Client: What is the target, and where does the nanobody sit?

Consultant: It is a HigA family addiction module antidote protein from Pseudomonadota. The site spans helices and loops, with hydrophobic side chains flanked by acidic ones. All structures and binding outcomes here are computed predictions, not measurements.

Client: These are the sequences.

Target: MMNGNPLLAGLPPVHPGAILREDILPGVDLPKTEVARRLGVSRQTLYDLLDQKQPVTPQMALRLGRLFGNSAEFWANLQRDFDLRTLEVSMAAELAAIEPVAA

Starting nanobody: QVQLQESGGGLVQAGGSLRLSCAASGYTSKFLLAGWYRQAPGKEREFVAAILFARFTQYADSVKGRFTISRDNAKNTVYLQMNSLKPEDTAVYYCAALLNRDGKDYSYWGQGTQVTVSS

Structure prediction before any mutation:
């Protein structure tokens, strides 16, 4: 039985910006400045995403889904998975200090 | 209704090669993510390889350098080239894909194909 989106759960975590930079953009014949213009964002906003300095927000997920013909859900789920799995490591000590409540 | 159909499994001696194919039939659209998982007897299903869109690939550590995932968009087909096969690779291999239909993502699984590697 599949859990929610089990294909994503089975992958090593990947920032959506890496997929944009290494997979999507090389397959389109547009300069990055034109991609930013069509997305309706600044060039710096696009570059920050491609450099993995900014997350895919829900607003960006909608823009990316519209422009590239994939789902906003796909982008949002990638970012959520990356964030949770990355934070789980970096916050391990903080999380261990939280005592679970009784059921 | 979309169905995934695996082919290419079989019996092979250790060190040999097989190429698995996974074709989408029915209503077809671009794969958002396609991948291969495997399940050996008595074990949990485990990730083998995935391809996102056209070229971004990921592999389980146990198969890196030996297996290659690829896709042919014109045929709506995903492939797994398995080289240098080991008895430990013996399993049922399942194709899985995430497809966008009408703005929503749906997951599909194939029925599996047996790969048996003899020593």

Numbering sequentially along each chain, with no antibody scheme, what touches what?

Consultant: The binder's CDR2 lays L52, F53 and F56 around target I19, while its backbone hydrogen-bonds to target D23. Binder L32, F53 and L98 meet target F74, and the framework covers target L7 and L11. Each mutant is compared with the template, the best design so far.

Client: What does L99I do?

Consultant: The modelled interface improves, and I99 joins the template. Neither side chain at this CDR3 position touches the target steadily. Binder F56 gains target A18 while binder F47 loses target G10, but these shifts do not clearly explain the gain.

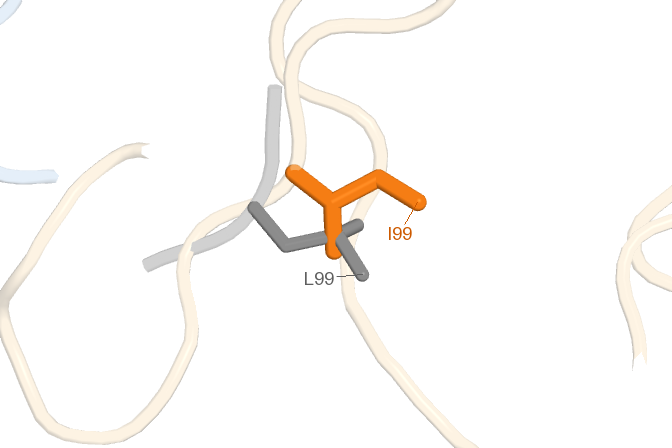
L99I is shown with the old side chain gray and the new orange; target residues, blue in close-ups, are too distant to appear here. Here and below, any dashes link polar atoms that lie close in one sampled model; some don't hold up in repeat predictions, and the text doesn't count them.

Client: And Q58E?

Consultant: That mutant is inferior by the score. In CDR2, Q58 hydrogen-bonds to the backbone of target P12. Glutamate rests against target G10, L11 and P12 but lacks that bond, plausibly because a carboxylate cannot donate a hydrogen as an amide can.

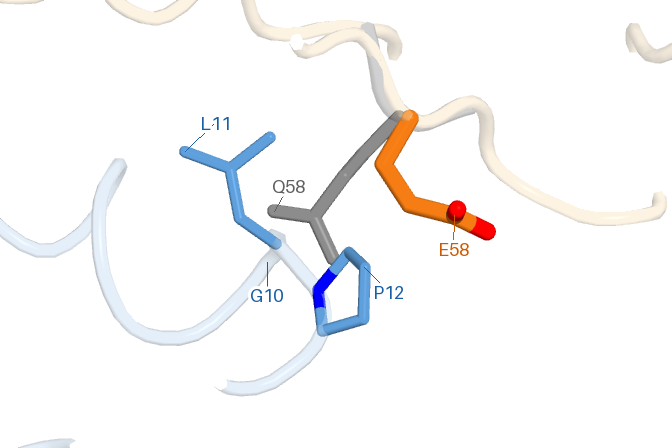
Q58E is shown beside target G10, L11 and P12, with the old binder overlaid on the new pose.

Client: How does L98K fare?

Consultant: The modelled interface deteriorates sharply. L98 in CDR3 lies against target N5, L8 and F74, whereas the lysine mutant cannot be placed reliably. A charge beside those largely nonpolar neighbours is probably costly.

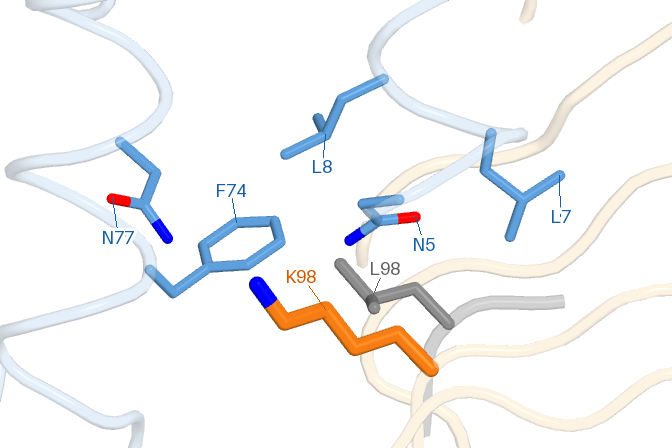
L98K appears with target N5, L7, L8, F74 and N77.

Client: What about L98F?

Consultant: It is far inferior by the score, and its pose is too uncertain for contacts to be read. Hydrophobicity alone seems insufficient here: a rigid ring may not fit where branched leucine does.

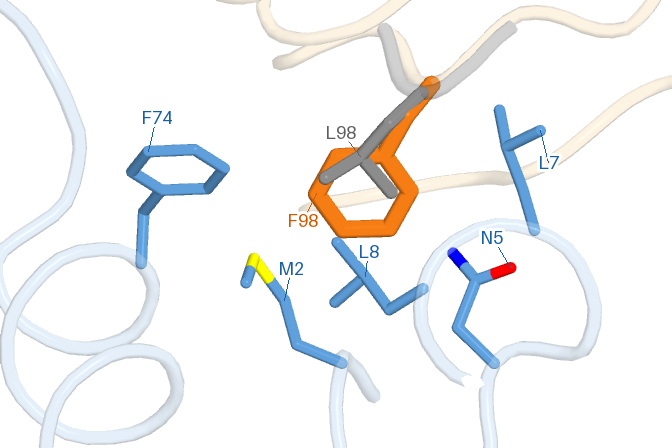
L98F appears with target M2, N5, L7, L8 and F74.

Client: What happens with Y106N+S107G?

Consultant: With this CDR3 pair, the modelled interface deteriorates. Position 106 has no stable contact before or after, but glycine loses the contact of S107 with target L7. Binder W109 also shifts from target L7 to P6, and binder L33 leaves target L11. Poorer coverage of these leucines may matter, though neither mutation can be blamed alone.

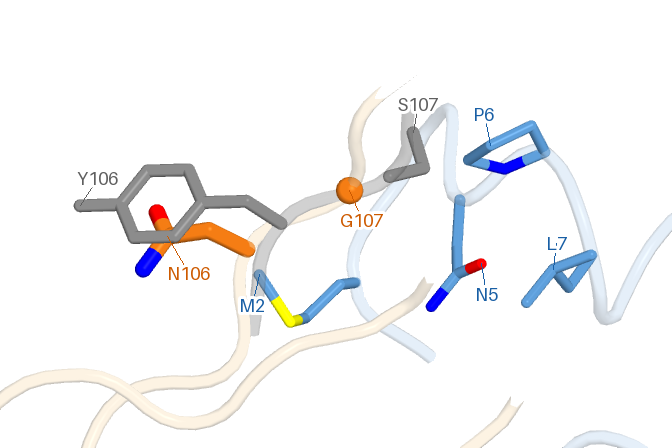
Y106N+S107G is drawn with target M2, N5, P6 and L7.

Client: And R55Y, in CDR2?

Consultant: By the score, it is inferior by a wide margin. R55 touches target E22, forms a salt bridge with target D23 and hydrogen-bonds to that residue's backbone. Tyrosine keeps only packing and a bond from its own backbone to D23. A neutral ring probably suits this acidic patch less than a long, positive hydrogen-bond donor.

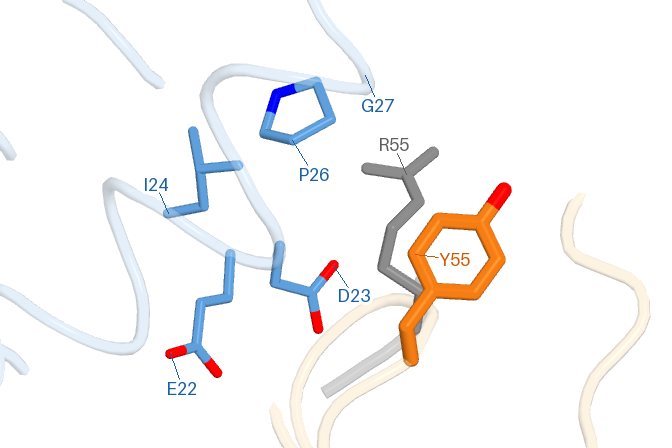
R55Y is drawn with target E22, D23, I24, P26 and G27.

Client: What does D105E do?

Consultant: The modelled interface deteriorates. D105 in CDR3 hydrogen-bonds to target S71 and the backbone of target F74, despite the like charge of target E73 nearby. Glutamate only grazes this region, suggesting that one extra methylene moves the carboxylate out of position.

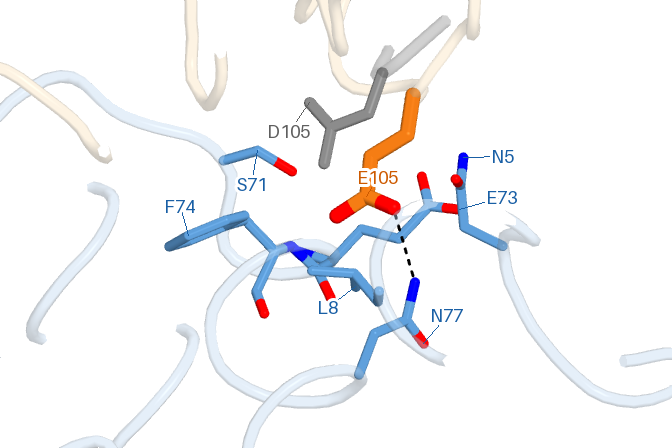
D105E is shown among target N5, L8, S71, E73, F74 and N77.

Client: How about L98Y?

Consultant: This mutant is far inferior by the score. Tyrosine still reaches target N5 and F74 but loses L8, and binder D105 loses its bond to the target backbone. As with phenylalanine, a ring seems to be the wrong shape for the space.

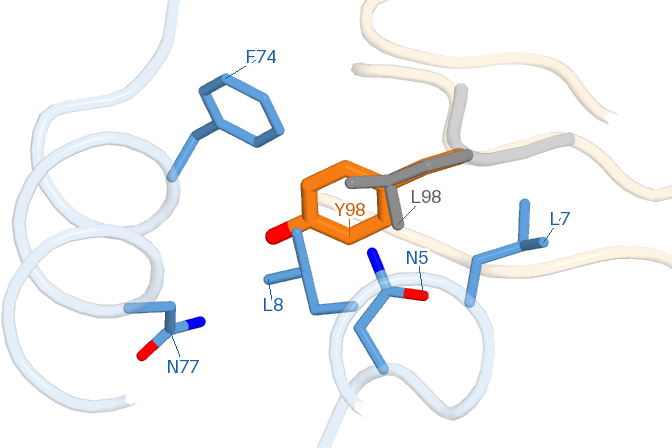
L98Y is shown among target N5, L7, L8, F74 and N77.

Client: What comes of K30S+Y106R?

Consultant: The modelled interface improves, so both mutations enter the template. In CDR1, K30 only brushes target G69, and serine has no lasting contact. In CDR3, arginine just reaches target N5, where tyrosine had no stable partner. Elsewhere, binder L32, F47 and D105 gain packing with target S71, G10 and E73 respectively, while binder L52 loses target I19. The benefit may be indirect and cannot be assigned to either mutation.

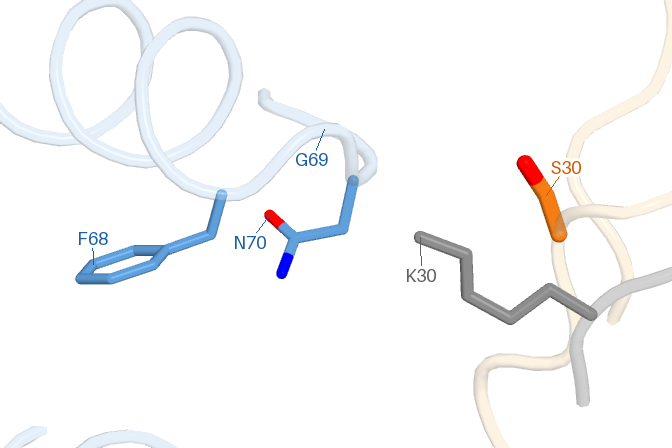
K30S appears beside target F68, G69 and N70.

Client: And A50T?

Consultant: It is inferior by the score. This CDR2 alanine scarcely meets target L11, while threonine packs against it. Binder L52 regains target I19, but binder F47 loses target G10. The contacts leave the result unexplained, though they show that closer packing need not help.

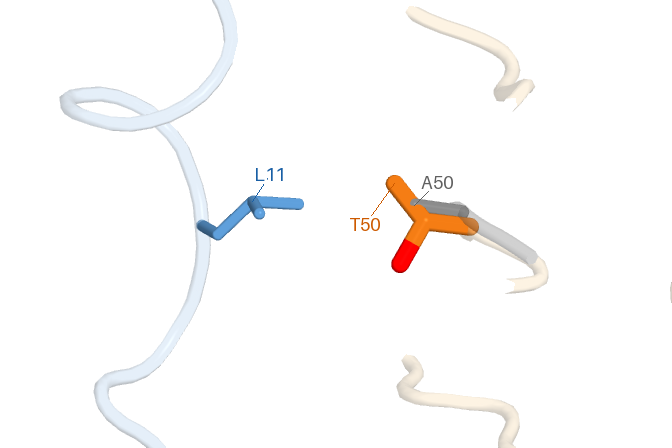
A50T appears beside target L11.

Client: How does S107D compare?

Consultant: The modelled interface deteriorates. Aspartate touches target L7 as serine does, but binder L98 loses target L8. A charge against leucine may be less welcome than a small neutral side chain.

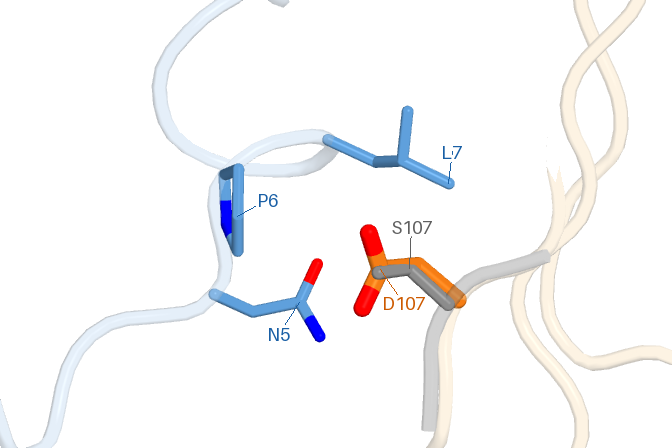
S107D is drawn with target N5, P6 and L7.

Client: What about L52K?

Consultant: It is far inferior by the score. L52 in CDR2 sits against target L11 and F74, and with lysine no dependable pose emerges. The likely cost is burying a charge in a hydrophobic patch.

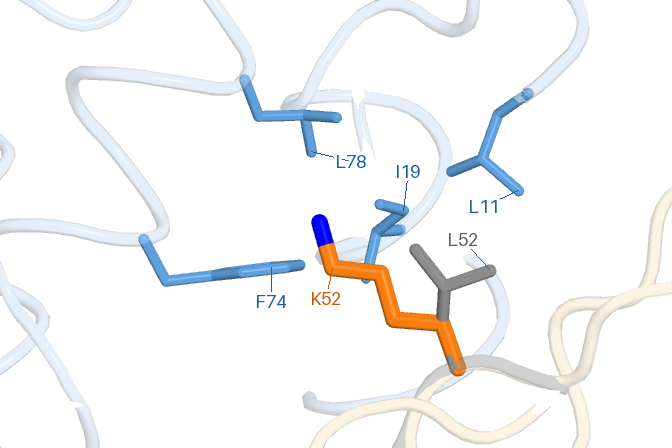
L52K is overlaid on the earlier design's pose, with target L11, I19, F74 and L78.

Client: And F53V+L98Q?

Consultant: The modelled interface deteriorates greatly. F53 in CDR2 contacts target I19, I24, N70, F74 and W75; valine keeps I24 and F74 and adds D23, but loses the rest. Glutamine at binder position 98 merely skims target L7 and F74. Both mutations thin the hydrophobic packing, and their shares cannot be separated.

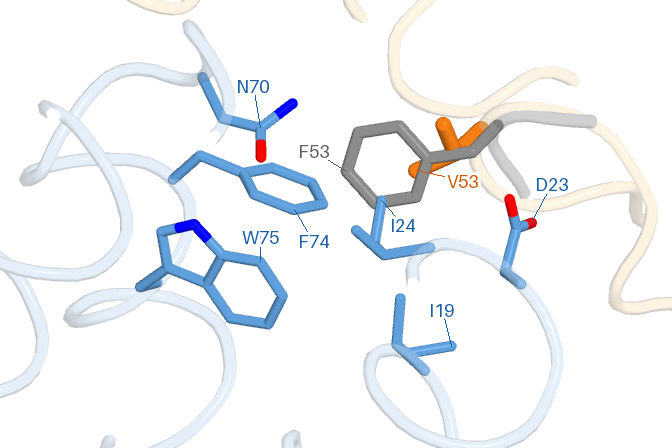
F53V is shown among target I19, D23, I24, N70, F74 and W75.

Client: What does F56D do?

Consultant: By the score, the mutant is far inferior. F56 in CDR2 covers target V14, A18, I19, E22 and D23, whereas aspartate leaves the binder without a trustworthy placement. It removes a broad nonpolar surface and is probably repelled by the two target acids.

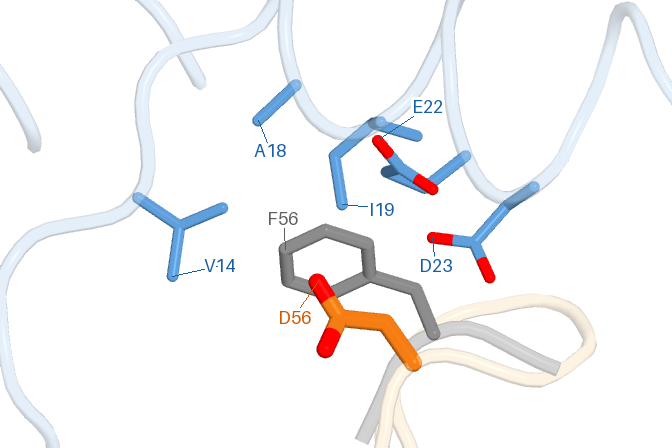
F56D is shown among target V14, A18, I19, E22 and D23.

Client: And R55K+F56K?

Consultant: Here the modelled interface deteriorates severely, and the pose is unresolved. Both original residues engage target D23, so lysines might seem complementary. Positive charge apparently cannot replace the combination of arginine's hydrogen bonding and phenylalanine's packing, though this pair does not reveal what R55K alone would do.

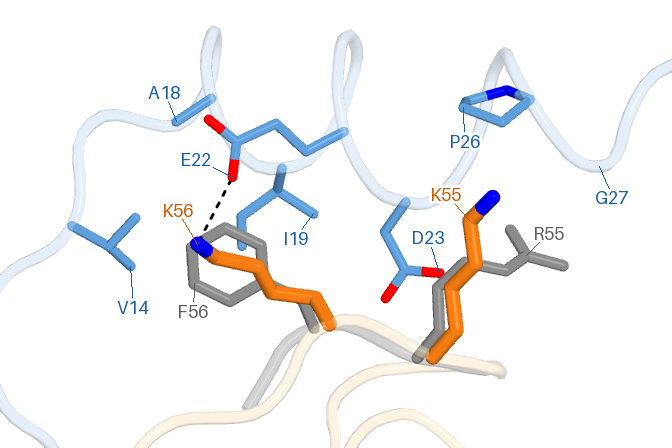
R55K+F56K is drawn with target V14, A18, I19, E22, D23, P26 and G27.

Client: How does L52F fare?

Consultant: It is superior by the score and becomes the template. Phenylalanine keeps target L11 and F74 and also reaches V14 and I19. Binder F53 gains packing and a backbone hydrogen bond with target D23, and binder R55 meets target P26, although binder S107 leaves target L7. The ring seems to fill a hydrophobic space that leucine only partly occupies and that lysine suits poorly.

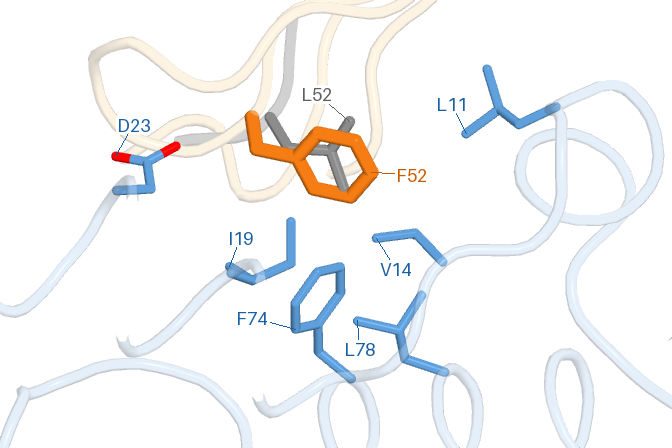
L52F appears with target L11, V14, I19, D23, F74 and L78.

Client: What about F52L+D105E?

Consultant: The modelled interface deteriorates steeply. The restored leucine touches only target I19. Glutamate keeps a hydrogen bond to target S71 but loses those to E73 and F74. Binder R55 regains a salt bridge with target D23, which does not compensate. Earlier comparisons favor F52 and D105 separately, so both mutations probably contribute.

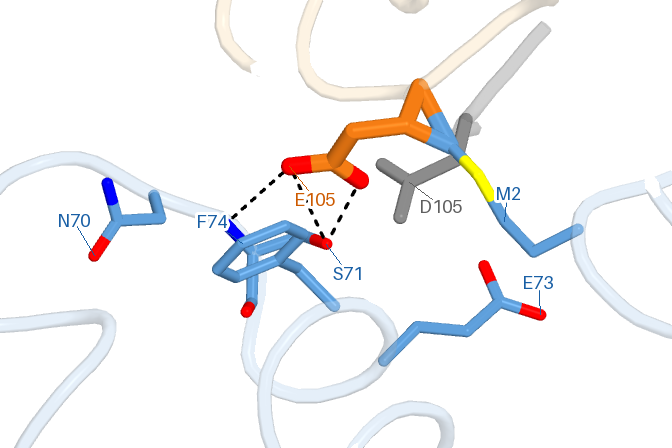
D105E appears with target M2, N70, S71, E73 and F74.

Client: Which design is best overall?

Consultant: The one carrying K30S+L52F+L99I+Y106R. It is far superior to the start by the score, and its interface is predicted with confidence.

Final sequence: QVQLQESGGGLVQAGGSLRLSCAASGYTSSFLLAGWYRQAPGKEREFVAAIFFARFTQYADSVKGRFTISRDNAKNTVYLQMNSLKPEDTAVYYCAALINRDGKDRSYWGQGTQVTVSS

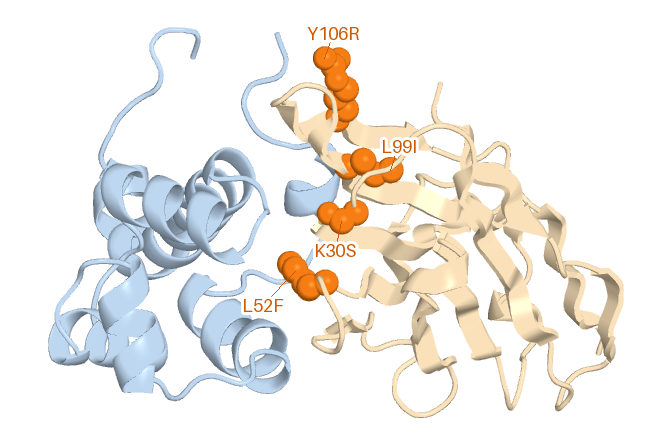
The whole final complex shows the target in pale blue and the binder in pale orange, with side chains that differ from the start as orange spheres.

Client: So what does this target want from a binder?

Consultant: The predictions favor an aromatic CDR2, with F52, F53 and F56 covering the hydrophobic surface formed by target L11, V14, I19, I24 and F74. That loop's backbone hydrogen-bonds to target D23, with arginine preferred at binder position 55. In CDR3, they favor leucine at 98 against target F74, while framework Y37, F47 and W109 cover target L7 and L11.

At the polar contacts, they favor the amide of binder Q58 for the backbone of target P12, the short carboxylate of binder D105 near target S71, and serine at binder position 107, which finally hydrogen-bonds to target N5. They disfavor charge in place of the binder's hydrophobic residues at 52, 56 and 98, acids at 58 and 107, and a longer acid at 105. Added bulk depends on location: a ring is predicted to help at 52, while rings at 98 and even threonine at 50 are predicted to hurt.